Review of a minibinder against muscle fatty acid-binding protein

The binder covers a largely nonpolar patch of muscle fatty acid-binding protein, formed by one face of a helix and the loops beside it. The helix presents a methionine, a valine, a lysine, a leucine and a serine, and the loops add an isoleucine, another serine, a threonine and a phenylalanine. Every binding call here rests on a predicted interface, so structures and outcomes alike are computed, not measured.

Target sequence: MAAWVGKKYKMEKSEGFDDYMKALGVGMVLRKLGNSISPTVELVKEGDEYTFNTTSTFKNTTIKFKLGEEFEEETVDGRKVKSVCTLEGDNKLVHEQKGEKPTTIIREFTATDLTATMTAGNAKCVRYYKAV

Starting design, a 76-residue minibinder: GSLSLKEYKLKLLIEIIKRFDDEEFLLELMDEVEASSSPEEAVNGVRKLVRKVFGDLSFTLRFRDNDGEEVVIKIN

Here is the predicted structure of the unmutated complex.
Amino acid sequence: MAAWVGKKYKMEKSEGFDDYMKALGVGMVLRKLGNSISPTVELVKEGDEYTFNTTSTFKNTTIKFKLGEEFEEETVDGRKVKSVCTLEGDNKLVHEQKGEKPTTIIREFTATDLTATMTAGNAKCVRYYKAV
Amino acid sequence: GSLSLKEYKLKLLIEIIKRFDDEEFLLELMDEVEASSSPEEAVNGVRKLVRKVFGDLSFTLRFRDNDGEEVVIKIN
């Protein structure tokens, strides 16, 4: 059983998020807002389909995907991109967002923690979540 | 459940950001709301700053609380 099954993770700490948002072209007002938000996330698997839910005071989002298959999503900053998600082992989700400003989001799950490492250009952000 | 003060402030700011593009105004408003100790104080800070910068501008803000109930706030 993968570590993330039946669990939600609440963000508690963020490093480098402002610079990451700058690299994506997000303006100062929205960055200040984004720096104040602590989302809760959940990964769910049903058959071969995965659902990744993000809940926050700002916005609730859901993406659905099959591993290795391209899907379309709208990023929080409003870009419409094509993405692919893969798993390394049971507990490392690799999420590639394509387009003019490509990003990589690597999510490493344990029973108690989720670490999200996010890159855009030269900017790197690490966000730390705890199981709740 | 009803919104915590932090949640209330964030929902209020989100609605204001939707209506205004003036970066300096929005940054000052965000500082004012963050400093507030209650929803009433936050709303009154918004009213004062809108009046100071835009004069006789009136509008209504709407958002949902945690129970799905609509919160309606009249600005000036």

The binder meets this patch with two helices. On helix 1, L10 rests against target T57, I14 against target L33 and F58, and I17 against target V29. On helix 2, L26, L27 and M30 together cover target M28, V29, K32 and L33, while D31 forms a salt bridge with target K32. Each mutant is built on the best design so far, the incumbent, and compared with it. All mutations are in the binder.

The first mutant is L12A+M30V. L12, on helix 1, has no lasting contact with the target, whereas M30 lies across target V29, K32 and L33. Predicted binding is weakened relative to the starting design, which remains the incumbent. The mutant cannot be placed on the target with confidence. A short, branched valine probably cannot span what methionine covers, although L12A may also contribute by altering the binder's own fold.

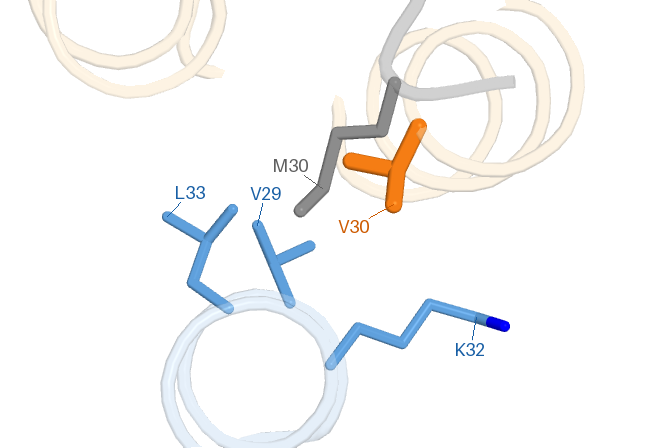
M30V beside target V29, K32 and L33, with the old side chain in gray, the new one in orange and target residues in blue. Each close-up shows one of several predicted models, with close polar atoms joined by dashes; the text follows the consensus of the predictions, so the two can differ.

In I14R+E23N, the residues replaced are I14, which sits against target L33 and F58, and E23, on helix 2, which only grazes target M28 and V29. The pair yields a far looser predicted binder and is dropped. No reliable bound arrangement emerges. The likelier cause is a long, charged arginine facing two hydrophobic side chains, but its effect is not separated from that of E23N.

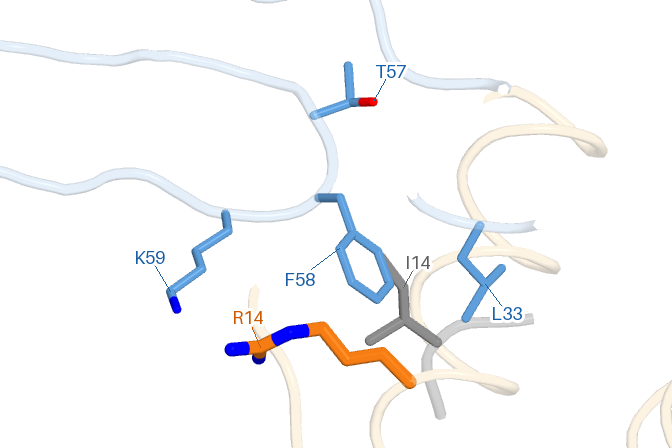
I14R with target L33, T57, F58 and K59.

L10Y+E23L changes the helix 1 leucine that meets target T57, along with the same glutamate at the edge of target M28 and V29. As far as predicted binding goes, the combination is strongly detrimental. Its docking is uncertain, so no new contacts can be assigned. Tyrosine may be too bulky for the space beside the target loop, and losing the charge at position 23 could add to the cost.

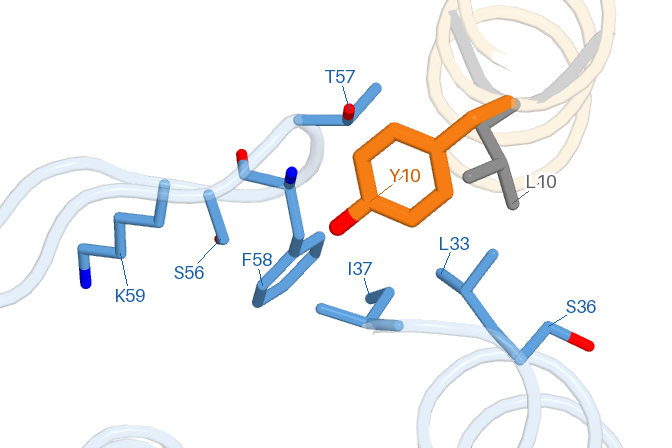
L10Y, laid onto the earlier design's pose, among target residues including L33, S36, I37, T57 and F58.

E23R+L26K places two positive charges on helix 2, where E23 skims target M28 and V29 and L26 leans on V29. Much weaker binding is computed for this mutant, and it finds no well-defined position on the target. Lysine is plausibly a poor substitute for leucine against a valine. The added charge may also be unwelcome near a target helix that carries R31 and K32.

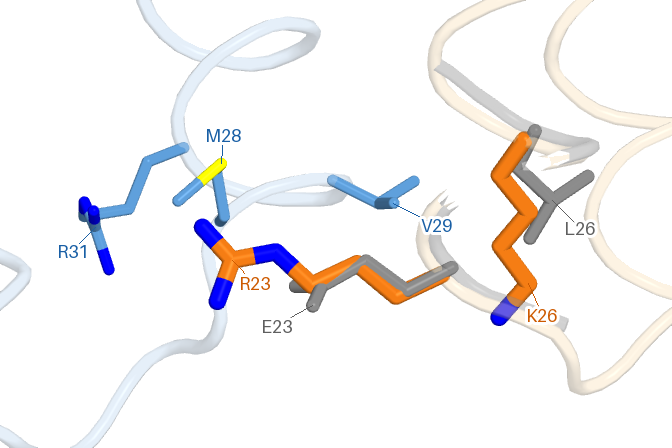
E23R+L26K, laid onto the earlier design's pose, with target M28, V29 and R31.

K6Y+E7S alters two helix 1 residues that make only glancing contact, K6 with target S36 and E7 with target T57. As a result, predicted affinity is lost, and the starting design stays. The modelled complex is too uncertain to interpret. Such light contacts do not explain the loss well, and either mutation could be responsible.

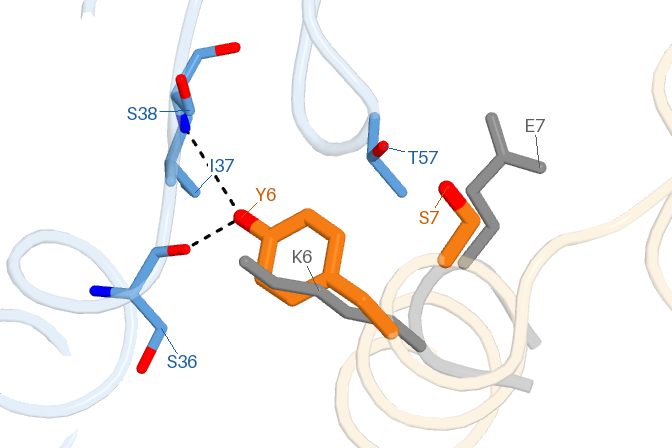
K6Y+E7S near target S36, I37, S38 and T57.

L27E is a single mutation of the helix 2 leucine that covers target M28 and V29. The computed call is binding greatly weakened relative to the incumbent, with no dependable placement of the binder. Glutamate is close to leucine in size, which suggests that the problem is chemical: a carboxylate gives up water to lie against methionine and valine and receives no polar partner in return.

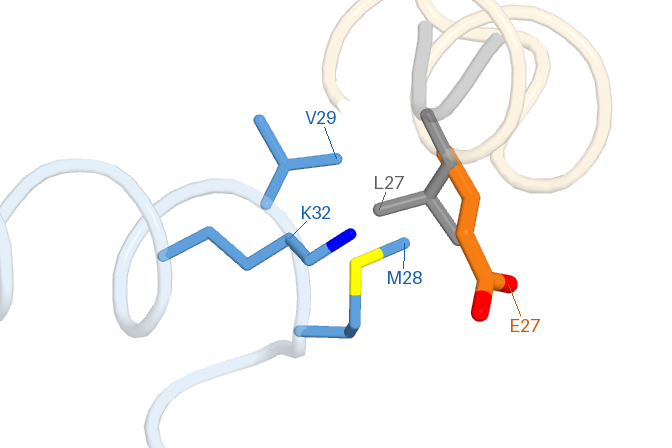
L27E facing target M28, V29 and K32.

M30L+D31A changes neighbors on helix 2, the methionine spanning target V29, K32 and L33 and the aspartate paired with K32. Applied to this binder, it yields a much looser complex in the prediction and is set aside. The binding geometry is unresolved. Alanine cannot form the salt bridge, and leucine is shorter and less flexible than methionine, so both changes are plausible causes.

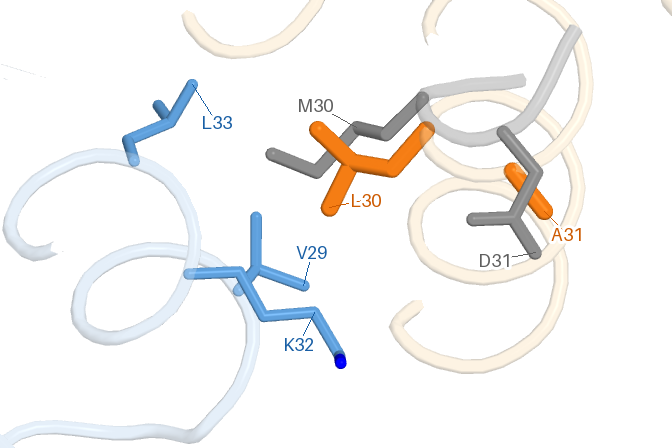
M30L+D31A with target V29, K32 and L33.

E7D shortens by one methylene the helix 1 glutamate that brushes target T57. For predicted binding the mutation is beneficial, and this mutant becomes the incumbent. D7 also meets T57 only lightly, so the contacts do not account for the gain. One possibility is that the shorter side chain holds the same charge in a better position near the threonine hydroxyl.

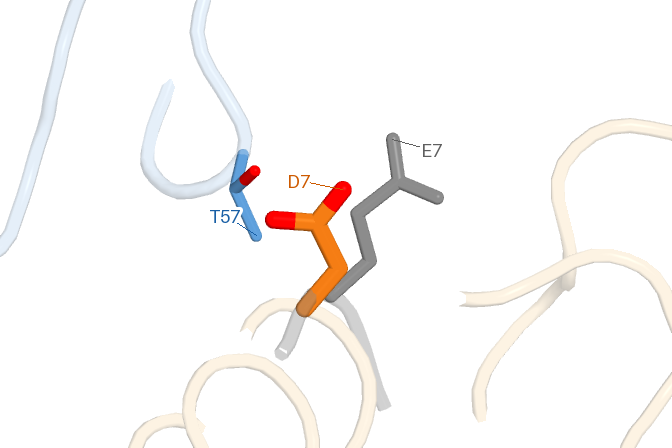
E7D next to target T57.

D31R, made with E7D in place, reverses the charge of the residue that forms the salt bridge to target K32. Far weaker binding is computed, and D31 stays. The mutant has no trustworthy docked structure. The natural inference is that an attraction to the lysine has become a repulsion, though the bulk of arginine could matter too.

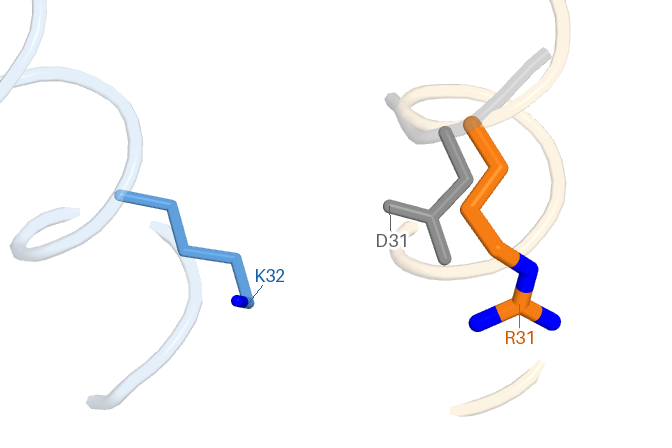
D31R opposite target K32.

L10I swaps the leucine lying against target T57 for its isomer. Predicted affinity is gained as a result, and L10I joins E7D in the incumbent. I10 keeps T57 and also reaches target I37. Nearby, binder D7 settles more closely on T57, while binder I14 loses contact with target L33 and T57. Branching nearer the backbone seems to suit the space between the two target loops well enough to offset those losses.

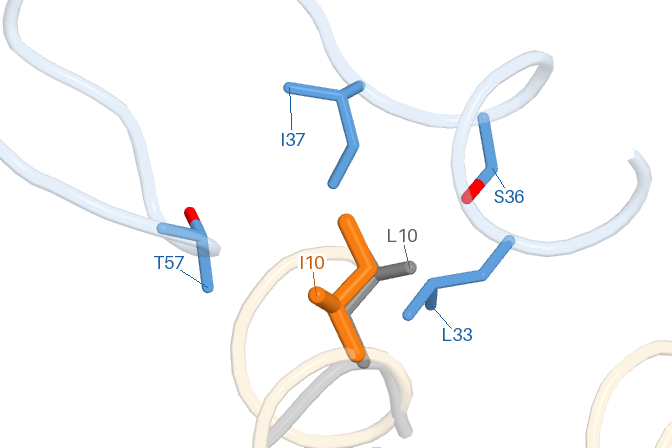
L10I among target L33, S36, I37 and T57.

L26F puts an aromatic ring where a helix 2 leucine meets target V29. Modelled binding is sharply weakened relative to the incumbent, and the binder's position becomes uncertain. Since phenylalanine is also hydrophobic, size or shape is the likely difficulty. Binder I17, L27 and M30 crowd around the same valine and may leave little room for a ring.

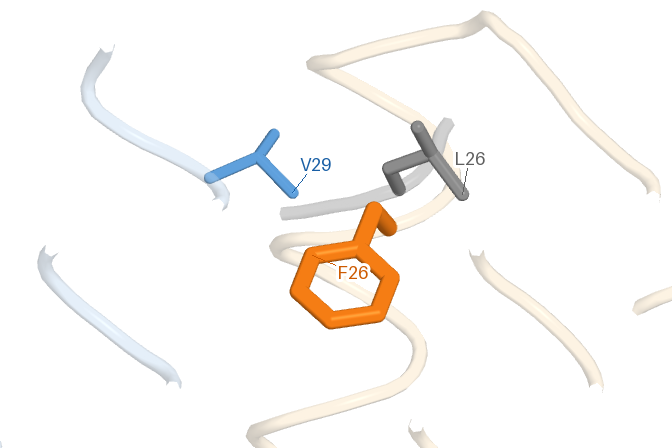
L26F beside target V29.

E34L+G45I replaces E34, a helix 2 glutamate that has its own salt bridge to target K32 in the incumbent, and G45, a helix 3 residue with no consistent target contact. The pair yields a tighter predicted binder, and both mutations are carried forward. L34 just brushes target K32 and S36, and I45 makes no lasting contact. Elsewhere, binder I10 gains target S36, I14 regains target L33 and L27 gains target K32, while D7 rests less closely on target T57. The benefit may come from a small reseating of the helices or from a better-supported fold, and neither mutation can be credited alone.

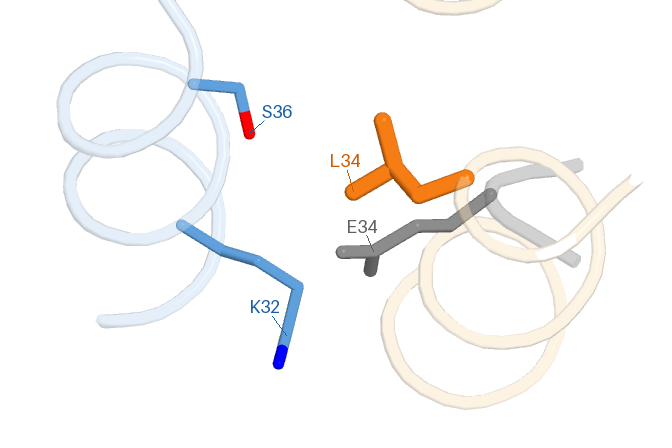
E34L with target K32 and S36.

L27F+D31T changes the leucine that now covers target M28, V29 and K32, together with the aspartate that pairs with K32. As far as computed binding goes, this is highly detrimental, and the incumbent stands. F27 holds M28 and K32 but loses V29, and T31 makes only faint contact with K32. New contacts from binder D7, E23 and L34 to target T57, M28 and S36, respectively, do not compensate. Losing the valine contact and the salt bridge probably outweighs these additions at the rim.

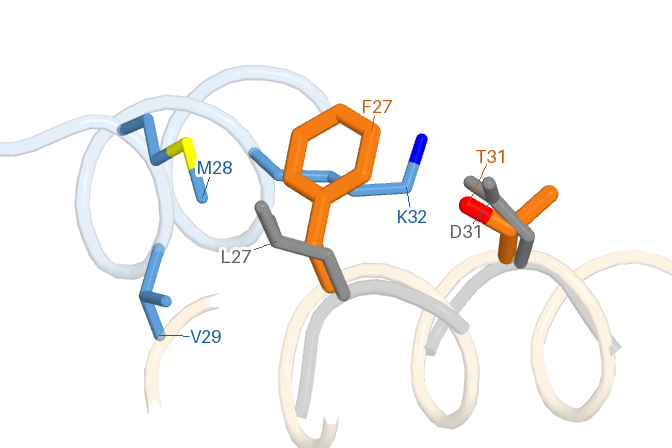
L27F+D31T facing target M28, V29 and K32.

I10Y replaces the isoleucine nestled among target S36, I37 and T57. The computation gives much weaker binding and no convincing bound structure. Tyrosine at this position earlier came paired with E23L, and here it is enough by itself to cause a large drop. That supports the idea of a space that fits a compact aliphatic side chain but not a phenol ring.

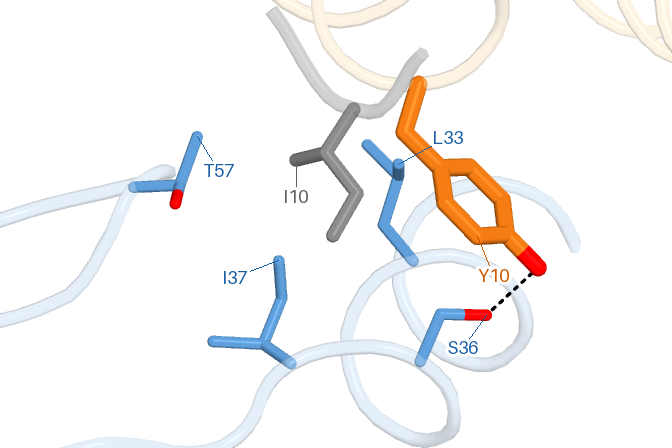
I10Y among target L33, S36, I37 and T57.

L27F by itself changes the leucine over target M28, V29 and K32 while leaving D31 intact. Predicted affinity is lost, so L27 is kept. The ring again touches M28 and K32 and misses V29, suggesting that leucine follows this surface better. The drop is smaller than for L27F+D31T, which points to an additional cost from removing the D31 salt bridge.

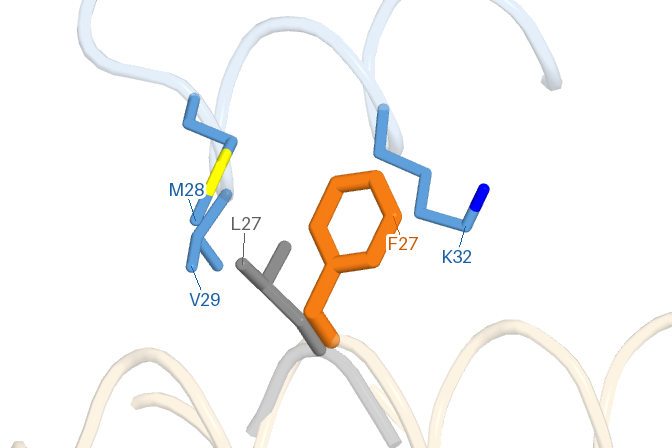
L27F with target M28, V29 and K32.

K74S removes a lysine on the binder's second strand that has no persistent contact with the target. The binding prediction is essentially unchanged relative to the incumbent, and the mutation is not adopted. S74 is likewise away from the interface, which probably explains the indifference.

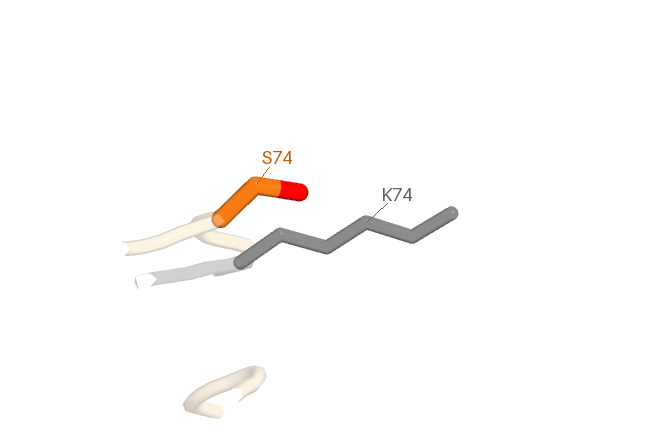
K74S, with no target residue close enough to be drawn.

I17Q+D31L makes a nonpolar position polar and a charged one nonpolar: I17 rests on target V29, and D31 pairs with target K32. The result is expected to be a far looser binder, and its placement is unreliable. Glutamine would bring an amide against the valine, and leucine cannot answer the lysine's charge. The outcome agrees with the other D31 replacements, so the share due to I17Q remains unknown.

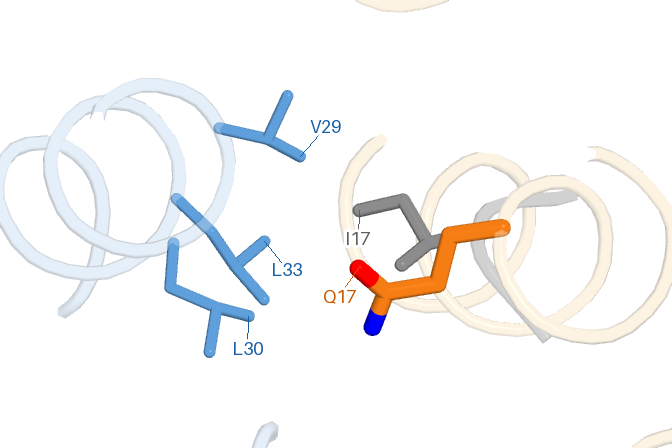
I17Q, laid onto the earlier design's pose, with target V29, L30 and L33.

M30Y exchanges the methionine lying over target V29, K32 and L33 for tyrosine. In terms of predicted binding it is detrimental, and M30 is retained. Y30 stays against K32 and L33 and forms hydrogen bonds to the K32 backbone and to target S36, but it gives up V29. Binder K6 also loses the hydrogen bonds it makes in the incumbent, to the backbone of target S36 and to target S38, and binder I10 loses target I37. The ring appears to win its polar contacts by disturbing the fit of helix 1.

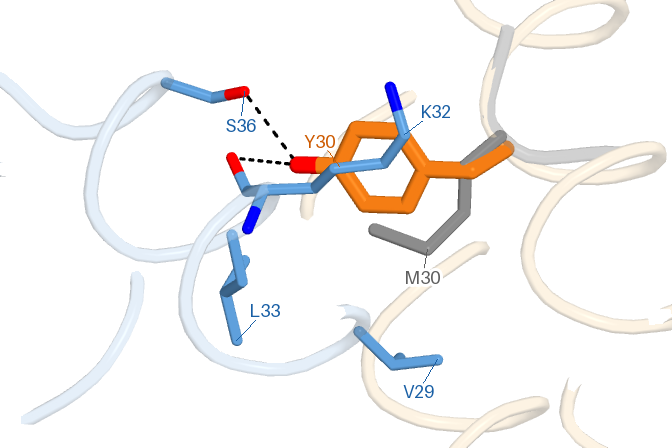
M30Y with target V29, K32, L33 and S36.

I14Y replaces the helix 1 isoleucine that bridges target L33 and F58. Far weaker binding is computed, leaving the incumbent in place. Y14 keeps F58 but loses L33, and binder D7 moves closer against target T57. As with the mutant carrying arginine here, a larger and more polar side chain seems unable to fill the junction between target helix and loop as isoleucine does.

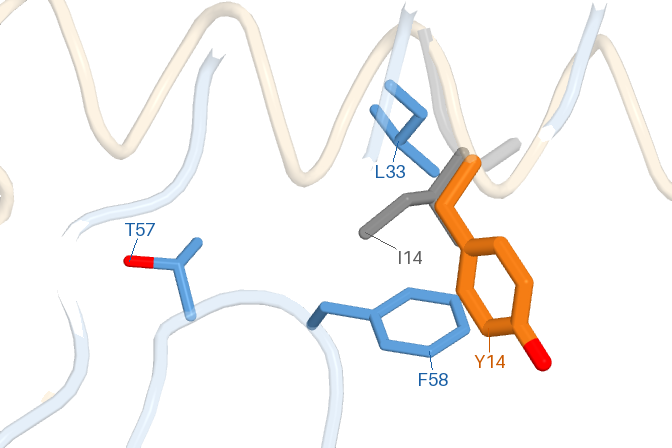
I14Y beside target L33, T57 and F58.

The best design overall is E7D+L10I+E34L+G45I. Its predicted binding is far better than that of the starting design, and its interface is modelled with confidence.

Final sequence: GSLSLKDYKIKLLIEIIKRFDDEEFLLELMDEVLASSSPEEAVNIVRKLVRKVFGDLSFTLRFRDNDGEEVVIKIN

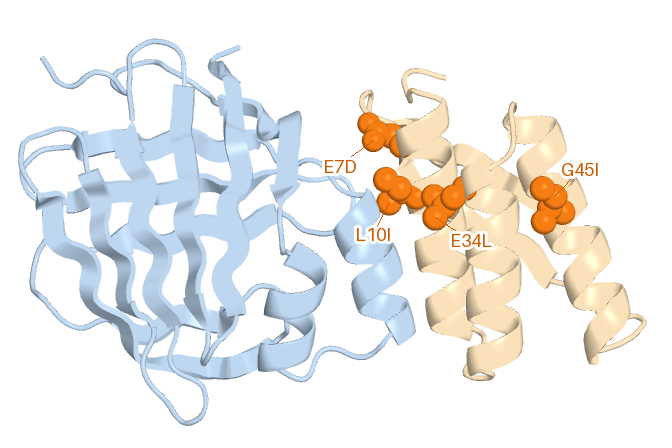
The whole final complex, with the target in pale blue, the binder in pale orange and the side chains that differ from the start as orange spheres.

The predictions favor a closely fitted, nonaromatic hydrophobic face against this target. Binder I17, L26, L27 and M30 surround target V29, with L27 extending to target M28 and K32, and M30 to target K32 and L33. I14 joins target L33 to F58, and at position 10 isoleucine does better than leucine, lying against target S36, I37 and T57. Single mutations support the choices at positions 10, 14, 26, 27 and 30, while the case for I17 rests on its contact and one double mutant.

Around that face, the predictions favor aspartate at position 31 for its salt bridge to target K32. At the loops, binder K6 hydrogen-bonds to target S38 and the S36 backbone, K11 lies against target T57, and D7, preferred to glutamate, hydrogen-bonds to T57 in the final model, though its contact varies between models. L34 and I45 are supported only as a pair. The changes to avoid, on this computed evidence, are aromatic rings at positions 10, 14, 26, 27 and 30, charges within the hydrophobic face, and loss or reversal of the negative charge at position 31.